The target is an RNA-binding protein from Eubacteriales, and the sequence shown may be only one domain of it. The binder is a nanobody, a single antibody domain that meets its target through three variable loops (CDR1, CDR2 and CDR3) and, in this case, through part of its framework as well. Both chains are numbered sequentially from their first residue.

Target sequence: MSFQRGCVVRSTAGRDKGRLLAVTAVTSNGVEVCDGKERKLLRPKIKNPKHLEPTSLRVTQEELAFDSRLRRALRRLEDETASL

Starting nanobody: QVQLVESGGGLVQAGGSLRLSCAASGSLSGFEELGWYRQAPGKERELVAAIIRFGLELYADSVKGRFTISRDNAKNTVYLQMNSLKPEDTAVYYCNFAESWDSPGSFYTYKYWGKGTPVTVSS

Predicted complex (target, then binder):
């Protein structure tokens, strides 16, 4: 299992615990994540991969290009996973 | 190492048009994304338009139908044709080219920015 750009993950620690986030990059220092709201695409947060739970969910290239589209995509996915 | 120089900005009345140019010091073929961003006073920088893989063009909702991004590989230049300009399009416009590195366990993107070209749209 590896993190890739476009993957959706759930934070398991910190201020954003429980939130879905989109992966924008994977570096030696950690996984860069955004939500289009608190963590905008031009200012991603670097998180420890041990604090991220992978999902099978993905966002599109278009959704990764615009903060508003990313925010809407992640909200939709949150609603879908909340029914489980 | 790539230098980007924007030009074509200026003052224009609402309803007018401008064509921005972004000249690169090297070939465009090494980049996965060629794009235009803008930053209005007091606002965060936002993507306006981009050409990504397979030539797909992406546009912000606020500019769809009015702006067109294009490229000329022979001149190493990317353009933004801006029609039907509105006062809310007033901003400094920056071109941004991105390349990606993949290696085992890592994926990251390098972004190159121009210095910006100001656009003012008066009512």
């Amino acid at each position: 299992m590896s993190f890739q750009r476009g993957c959706v993950v759930r934070s398991t620690a910190g201020r954003d615990k429980g939130r879905l986030l989109a992966v924008t990059a994977v570096t030696s220092n950690g996984v860069e994540v955004c939500d289009g709201k608190e963590r905008k695409l031009l200012r991603p947060k670097i998180k420890n991969p041990k604090h991220l739970e992978p999902t099978s969910l993905r966002v599109t290239q278009e959704e990764l290009a615009f903060d508003s589209r990313l925010r809407r995509a992640l909200r939709r996915l949150e609603d879908e996973t909340a029914s489980l | 190492q790539v230098q980007l120089v924007e030009s074509g900005g200026g003052l224009v009345q609402a309803g007018g048009s401008l064509r921005l140019s972004c000249a690169a010091s090297g070939s465009l073929s090494g980049f996965e994304e060629l794009g235009w961003y803008r930053q209005a006073p007091g606002k965060e920088r936002e993507l306006v338009a981009a050409i990504i893989r397979f030539g797909l063009e992406l546009y912000a909702d606020s500019v769809k139908g009015r702006f067109t991004i294009s490229r000329d590989n022979a001149k190493n230049t990317v353009y933004l044709q801006m029609n039907s300009l509105k006062p809310e399009d007033t901003a400094v416009y920056y071109c941004n080219f991105a390349e990606s590195w993949d290696s085992p366990g890592s994926f990251y993107t390098y972004k190159y920015w121009g210095k910006g070209t100001p656009v003012t749209v008066s009512s």

Nothing described here was made or tested in a laboratory: the structures are models, and every statement about binding is a prediction.

In the starting model, the nanobody lay against three parts of the target: a strand running through T24, A25, V26 and T27, a helix carrying E62, A65 and R69, and nearby loops that included R5, K40, L42 and F66. The binder's framework covered one side. Its Y37, R45 and W113 packed against the target's L42, its E44 formed a salt bridge with the target's K40, and its L47 sat on A65 and F66. From CDR2, I52 packed on Q61, L58 on E62 and F66, and the backbone of Y59 hydrogen-bonded to R69. Just beyond that loop, the binder's D61 formed a salt bridge with R69, while its K64 placed a second positive charge near the same arginine. From CDR3, F107 packed on R5 and paired backbone to backbone with V26, and Y108 rested on T27. This design was the first baseline. Each round introduced one or more mutations into the baseline of the moment.

The first round combined I52L in CDR2 with S103I in CDR3. I52 packed on the target's Q61, while S103 had no steady contact with the target. Predicted binding was improved, and the double mutant became the baseline. L52 still packed on Q61, I103 still touched nothing steadily, and the binder's A60 lost its contact with F66. The listed contacts therefore do not explain the gain, and it cannot be assigned to either mutation.

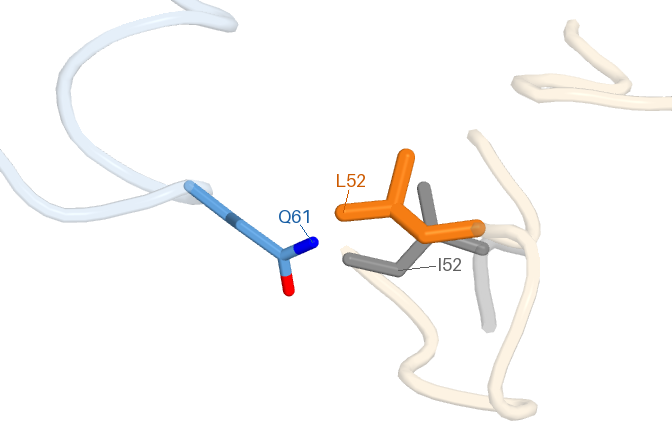
Close-up of I52L, with the old side chain in gray, the new one in orange and the target's Q61 in blue. The close-ups each come from a single predicted structure, whose polar contacts are dashed; the text follows the consensus of the predictions, so the two can differ.

The second round brought together E32D in CDR1, R53G in CDR2 and A98I in CDR3. E32 made only slight contact with the target's R5, and the other two residues had no steady partner. Predicted binding was strongly reduced, so the baseline stayed as it was. The model did not settle on a reliable placement, which leaves no new contacts to read. One possible factor is that aspartate, though it keeps the negative charge, is shorter than glutamate and may reach R5 less well.

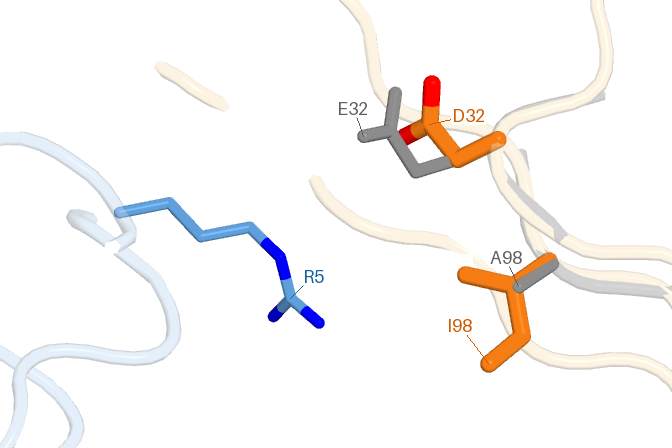
Close-up of E32D and A98I, modelled onto the earlier design's pose near the target's R5.

The third round paired E32Y with Y59M in CDR2 and G105W in CDR3. E32 grazed R5, Y59 hydrogen-bonded to R69 through its backbone, and G105 lightly touched V26. Predicted binding fell sharply, and the baseline was kept. Again the model gave no dependable arrangement of the two chains. Tryptophan is far bulkier than glycine, so crowding within CDR3 may have contributed, but the three changes cannot be separated.

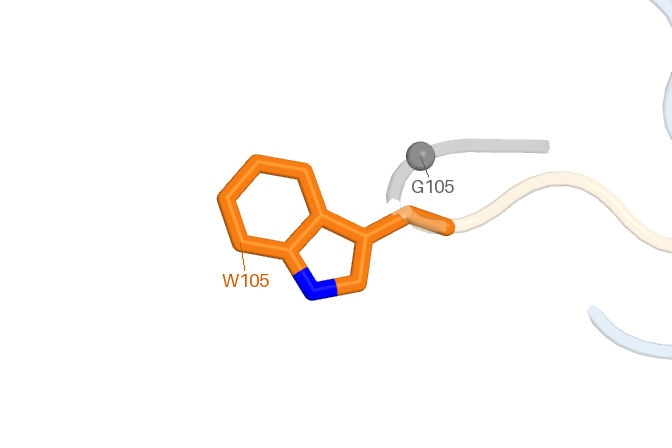
Close-up of G105W, with no target residue close enough to be drawn.

The fourth round joined L52I to F107I. L52 packed on Q61, and F107 packed on R5 while pairing through its backbone with V26. Predicted binding was reduced, and the baseline did not change. I52 still packed on Q61, but I107 now packed on Q4 and no longer paired with V26, even though the binder's E33 gained a salt bridge with R5. Isoleucine lacks the broad aromatic face of phenylalanine, which may have made it a poorer fit at position 107. The return to isoleucine at position 52 may also have played a part.

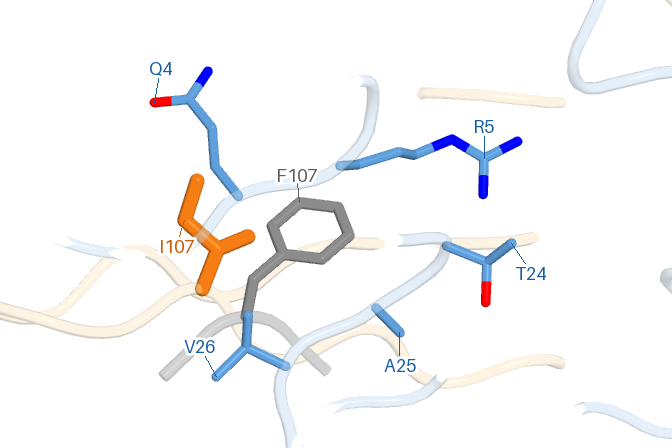
Close-up of F107I, with the target's Q4, R5, T24, A25 and V26.

The fifth round put E32D together with Y59F. E32 made its slight contact with R5, and the backbone of Y59 hydrogen-bonded to R69. Predicted binding was strongly reduced, and the baseline remained in place. No trustworthy pose emerged. Y59F removes only a hydroxyl, and the known hydrogen bond came from the backbone, so the earlier contacts do not say why the loss was so large. The shorter acid at position 32 is again a candidate, though not an isolated one.

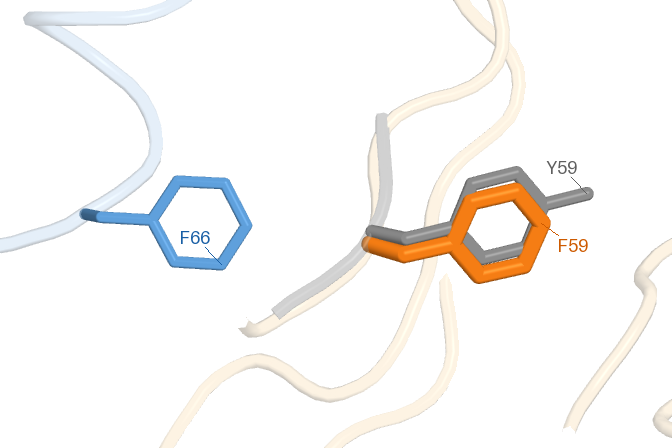
Close-up of Y59F, with the target's F66.

The sixth round made three mutations, E32R, L58G and F107M. E32 lay near R5, L58 packed on E62 and F66, and F107 packed on R5 and paired with V26 through its backbone. Predicted binding dropped by a wide margin, leaving the baseline untouched. The modelled complex was too uncertain to interpret. Glycine has no side chain with which to replace the packing of L58, which probably contributed, but the other two mutations could have done so too.

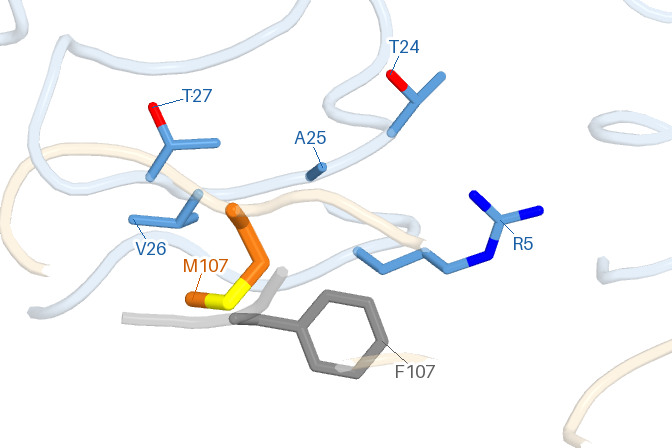
Close-up of F107M, modelled onto the earlier design's pose, with the target's R5, T24, A25, V26 and T27.

The seventh round combined L58V, A98I and S100T. L58 packed on E62 and F66, while A98 and S100 had no steady contact with the target. Predicted binding was greatly improved, and the triple mutant became the new baseline. V58 kept the packing on E62 and F66, I98 made slight contact with R5, and T100 remained without a partner. Elsewhere, E33 formed a salt bridge with R5, the backbone of R53 hydrogen-bonded to Q61, and F107 moved from R5 to Q4. Two salt bridges were lost, E44 with K40 and D61 with R69. Valine is smaller than leucine but still nonpolar, so it may have suited the site by the target's F66 better; the gain nevertheless belongs to the set of three.

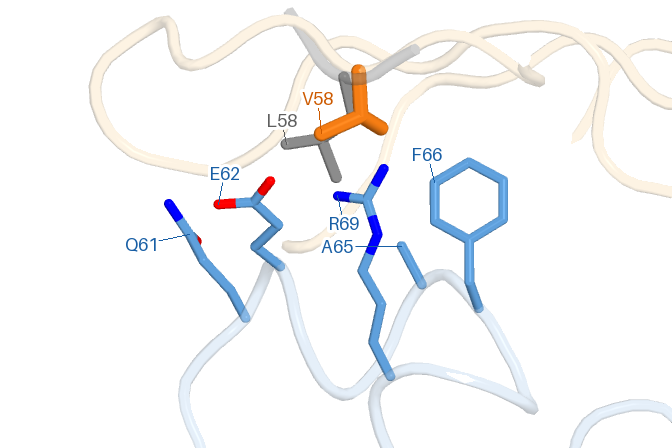
Close-up of L58V, with the target's Q61, E62, A65, F66 and R69.

The eighth round tested E32P with K111E. In this baseline, the binder's E32 lightly touched R5 and Q61, and K111 in CDR3 formed a salt bridge with the target's own E32. Predicted binding was strongly reduced, and the baseline was retained. The model could not place the pair with confidence. K111E swaps an attractive charge for one that should repel the target's E32, a likely part of the problem.

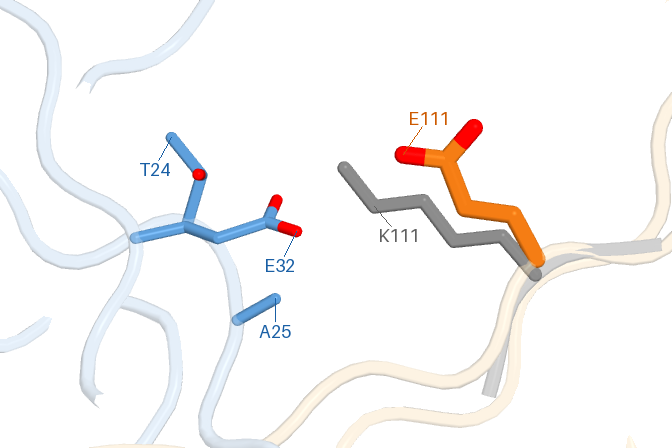
Close-up of K111E, modelled onto the earlier design's pose, with the target's T24, A25 and E32.

The ninth round introduced R53I, Y59W and Y108L. The backbone of R53 hydrogen-bonded to Q61, Y59 brushed F66 and R69, and Y108 packed on V26, T27 and S28. Predicted binding was far lower, so the baseline carried on. Here the contacts could be read: I53 packed on Q61 without the backbone hydrogen bond, W59 touched the same residues as before, and L108 kept V26 and T27 but lost S28. Leucine has no aromatic ring, which may explain the thinner contact at position 108, though R53I could also have been costly.

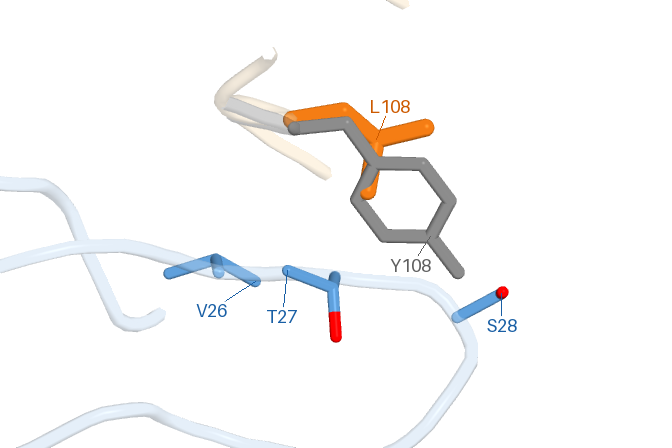
Close-up of Y108L, with the target's V26, T27 and S28.

The tenth round joined Y108F to K111I. Y108 packed on V26, T27 and S28, and K111 held its salt bridge with the target's E32. Predicted binding was strongly reduced, and the baseline stood. No reliable pose was obtained. Isoleucine carries no charge and cannot replace that salt bridge, which is a plausible cause, but the loss of the tyrosine hydroxyl cannot be excluded.

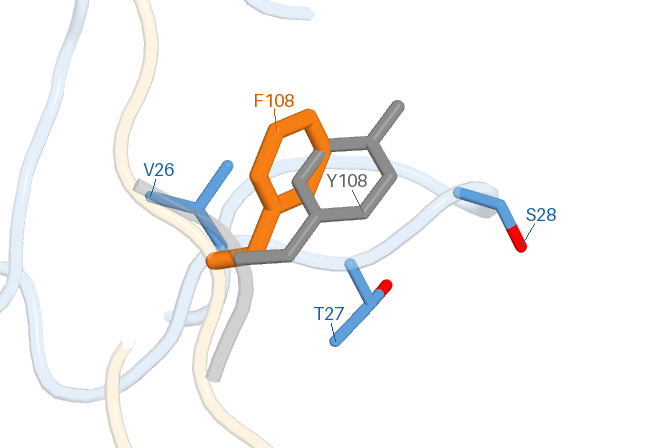
Close-up of Y108F, modelled onto the earlier design's pose, with the target's V26, T27 and S28.

The eleventh round changed two CDR3 residues, W101V and S106Q. W101 had no steady contact with the target, and S106 only grazed S2 and V26. Predicted binding was improved, and this design became the baseline. V101 still had no steady contact, whereas the side chain of Q106 hydrogen-bonded to the backbone of F3 and packed on V26. Glutamine is longer than serine and still polar, so it probably reached a partner that serine did not, although W101V may also have helped.

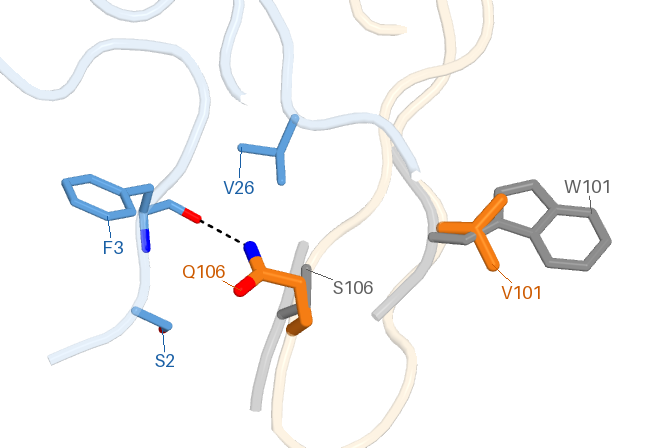
Close-up of S106Q and W101V, with the target's S2, F3 and V26.

The twelfth round combined R53T with V58K. The backbone of R53 hydrogen-bonded to Q61, and V58 packed on F66. Predicted binding was strongly reduced, and the baseline was unchanged. The complex could not be modelled with confidence. Lysine puts a charge where a nonpolar side chain had packed against an aromatic one, a probable handicap, while the effect of R53T remained unresolved.

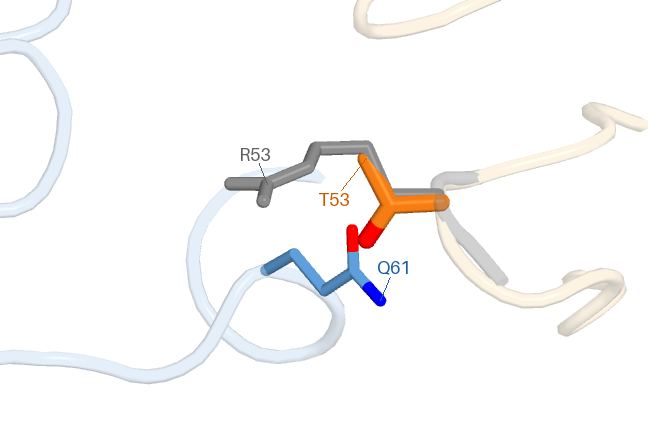
Close-up of R53T, modelled onto the earlier design's pose, with the target's Q61.

The thirteenth round paired R53S with T109V. R53 offered its backbone hydrogen bond to Q61. T109 packed on A25, paired backbone to backbone with V26, and made a further hydrogen bond from its side chain to the backbone of V26. Predicted binding fell steeply, and the baseline held. The model offered no dependable pose. Valine is close to threonine in size but has no hydroxyl, so it could not make the side-chain hydrogen bond; that probably mattered, with R53S as a possible second cause.

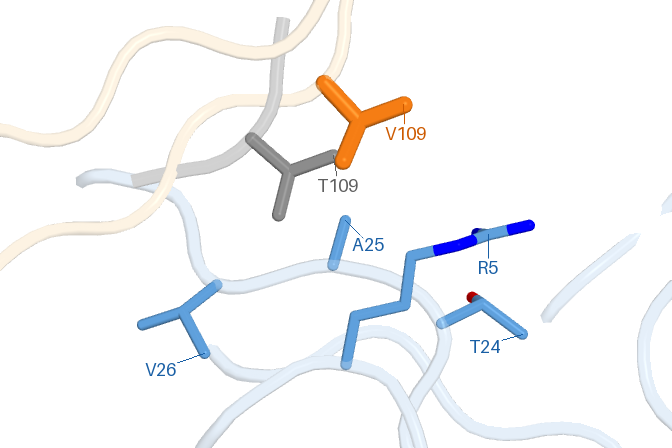
Close-up of T109V, with the target's R5, T24, A25 and V26.

The fourteenth round assembled E32D, V58D and G105Q. In this baseline E32 packed on R5, V58 packed on F66, and G105 lightly touched S2. Predicted binding was strongly reduced, and the baseline persisted. The new contacts could not be established. Aspartate at position 58 replaced a nonpolar contact with a negative charge, which probably suited F66 poorly, but the other mutations were not tested apart from it.

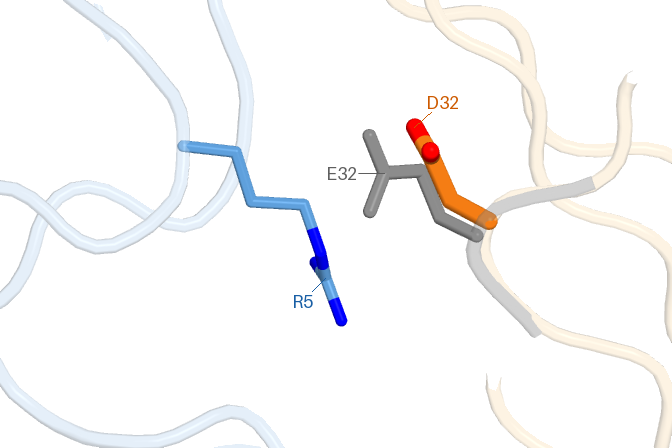
Close-up of E32D, modelled onto the earlier design's pose, with the target's R5.

The fifteenth round brought in I98D, Q106F and F107N. I98 packed on R5, Q106 hydrogen-bonded to the backbone of F3 and packed on V26, and F107 packed on Q4. Predicted binding was essentially unchanged, and with no gain the earlier baseline was kept. D98 had no steady contact, F106 packed on V26, T27 and S28, and N107 bonded to V26 through both its backbone and its side chain. The binder's E32 formed a salt bridge with R5, V58 added packing on E62, and the backbone of Y59 hydrogen-bonded to R69, but T109 lost all its contacts with A25 and V26. The new bonds at position 107 may have offset those lost at position 109.

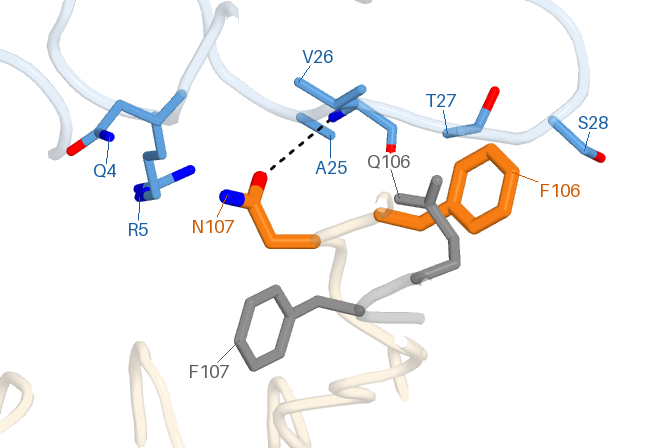
Close-up of Q106F and F107N, with the old binder laid onto the new pose beside the target's Q4, R5, A25, V26, T27 and S28.

The sixteenth round combined L52K with Q106Y. L52 packed on Q61 and E62, and Q106 held F3 and V26. Predicted binding was strongly reduced, so the baseline was not replaced. The side chain of K52 hydrogen-bonded to the backbone of Q61 and packed on that residue, but its positive charge lay close to that of R5. Y106 had no steady contact, V58 exchanged F66 for E62, and A60 packed on F66. Repulsion between K52 and R5 may have outweighed the new hydrogen bond, alongside the contacts lost at position 106.

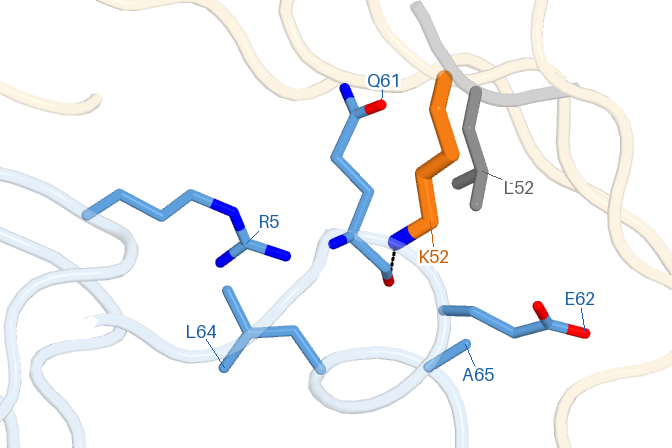
Close-up of L52K, with the target's R5, Q61, E62, L64 and A65.

The seventeenth round put together L52F, V58H and Y108H. L52 packed on Q61 and E62, V58 on F66, and Y108 on V26 and T27. Predicted binding was strongly reduced, and the baseline again stayed. No pose was reliable enough to show what the new side chains did. Histidine is more polar than valine, which may have weakened the nonpolar contact with F66, but any of the three mutations could have contributed.

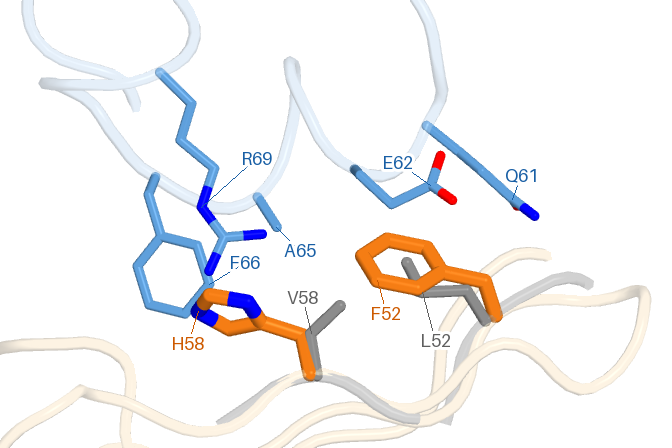
Close-up of L52F and V58H, modelled onto the earlier design's pose, with the target's Q61, E62, A65, F66 and R69.

The best design overall was therefore the one from the eleventh round. It differed from the start by I52L, L58V, A98I, S100T, W101V, S103I and S106Q, and its predicted binding was far better than that of the starting nanobody.

Final nanobody: QVQLVESGGGLVQAGGSLRLSCAASGSLSGFEELGWYRQAPGKERELVAAILRFGLEVYADSVKGRFTISRDNAKNTVYLQMNSLKPEDTAVYYCNFIETVDIPGQFYTYKYWGKGTPVTVSS

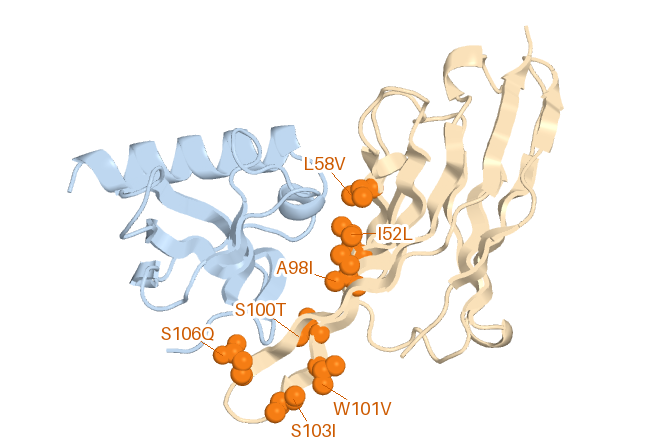
The whole final complex, with the target in pale blue, the binder in pale orange and the side chains that differ from the start shown as orange spheres.

For this target, the predictions favored a binder that joins nonpolar packing on the helix side to hydrogen bonds along the strand, with a few well-placed charges. Position 58, beside F66, favored a compact nonpolar residue: valine belonged to the most improved set, while glycine, lysine, aspartate and histidine all appeared in sets that fared far worse. At position 52, over Q61 and E62, leucine was favored over isoleucine in both directions of exchange, each time with a companion mutation, and lysine and phenylalanine came in strongly reduced sets.

Along the strand, T109 is worth keeping for its bonds to V26, and Y108 for its packing on V26 and T27; every replacement at either position came with a large predicted loss. Position 106 favored glutamine, which can both hydrogen-bond to F3 and pack on V26. Phenylalanine there was tolerated in one set, but tyrosine was not in another. Position 107 was less clear, since isoleucine and methionine accompanied losses while asparagine appeared in a set with no net change.

The charges also deserve care. K111 suits the target's E32, and neither a negative nor a nonpolar replacement was favored. The binder's E32 sits by R5, and aspartate, tyrosine, arginine and proline all came with strong reductions, though never alone. Isoleucine at position 98 arrived with a large gain, yet aspartate was tolerated in the unchanged set, so that preference is weak.

Replacements at R53, Y59 and G105 are best avoided too, although companion mutations blur the reason and the main contacts of R53 and Y59 came from their backbones. The framework contacts of Y37, R45 and W113 with L42, and of L47 with A65 and F66, persisted in the best design but were never tested by mutation, so keeping them is a cautious choice, not a demonstrated need.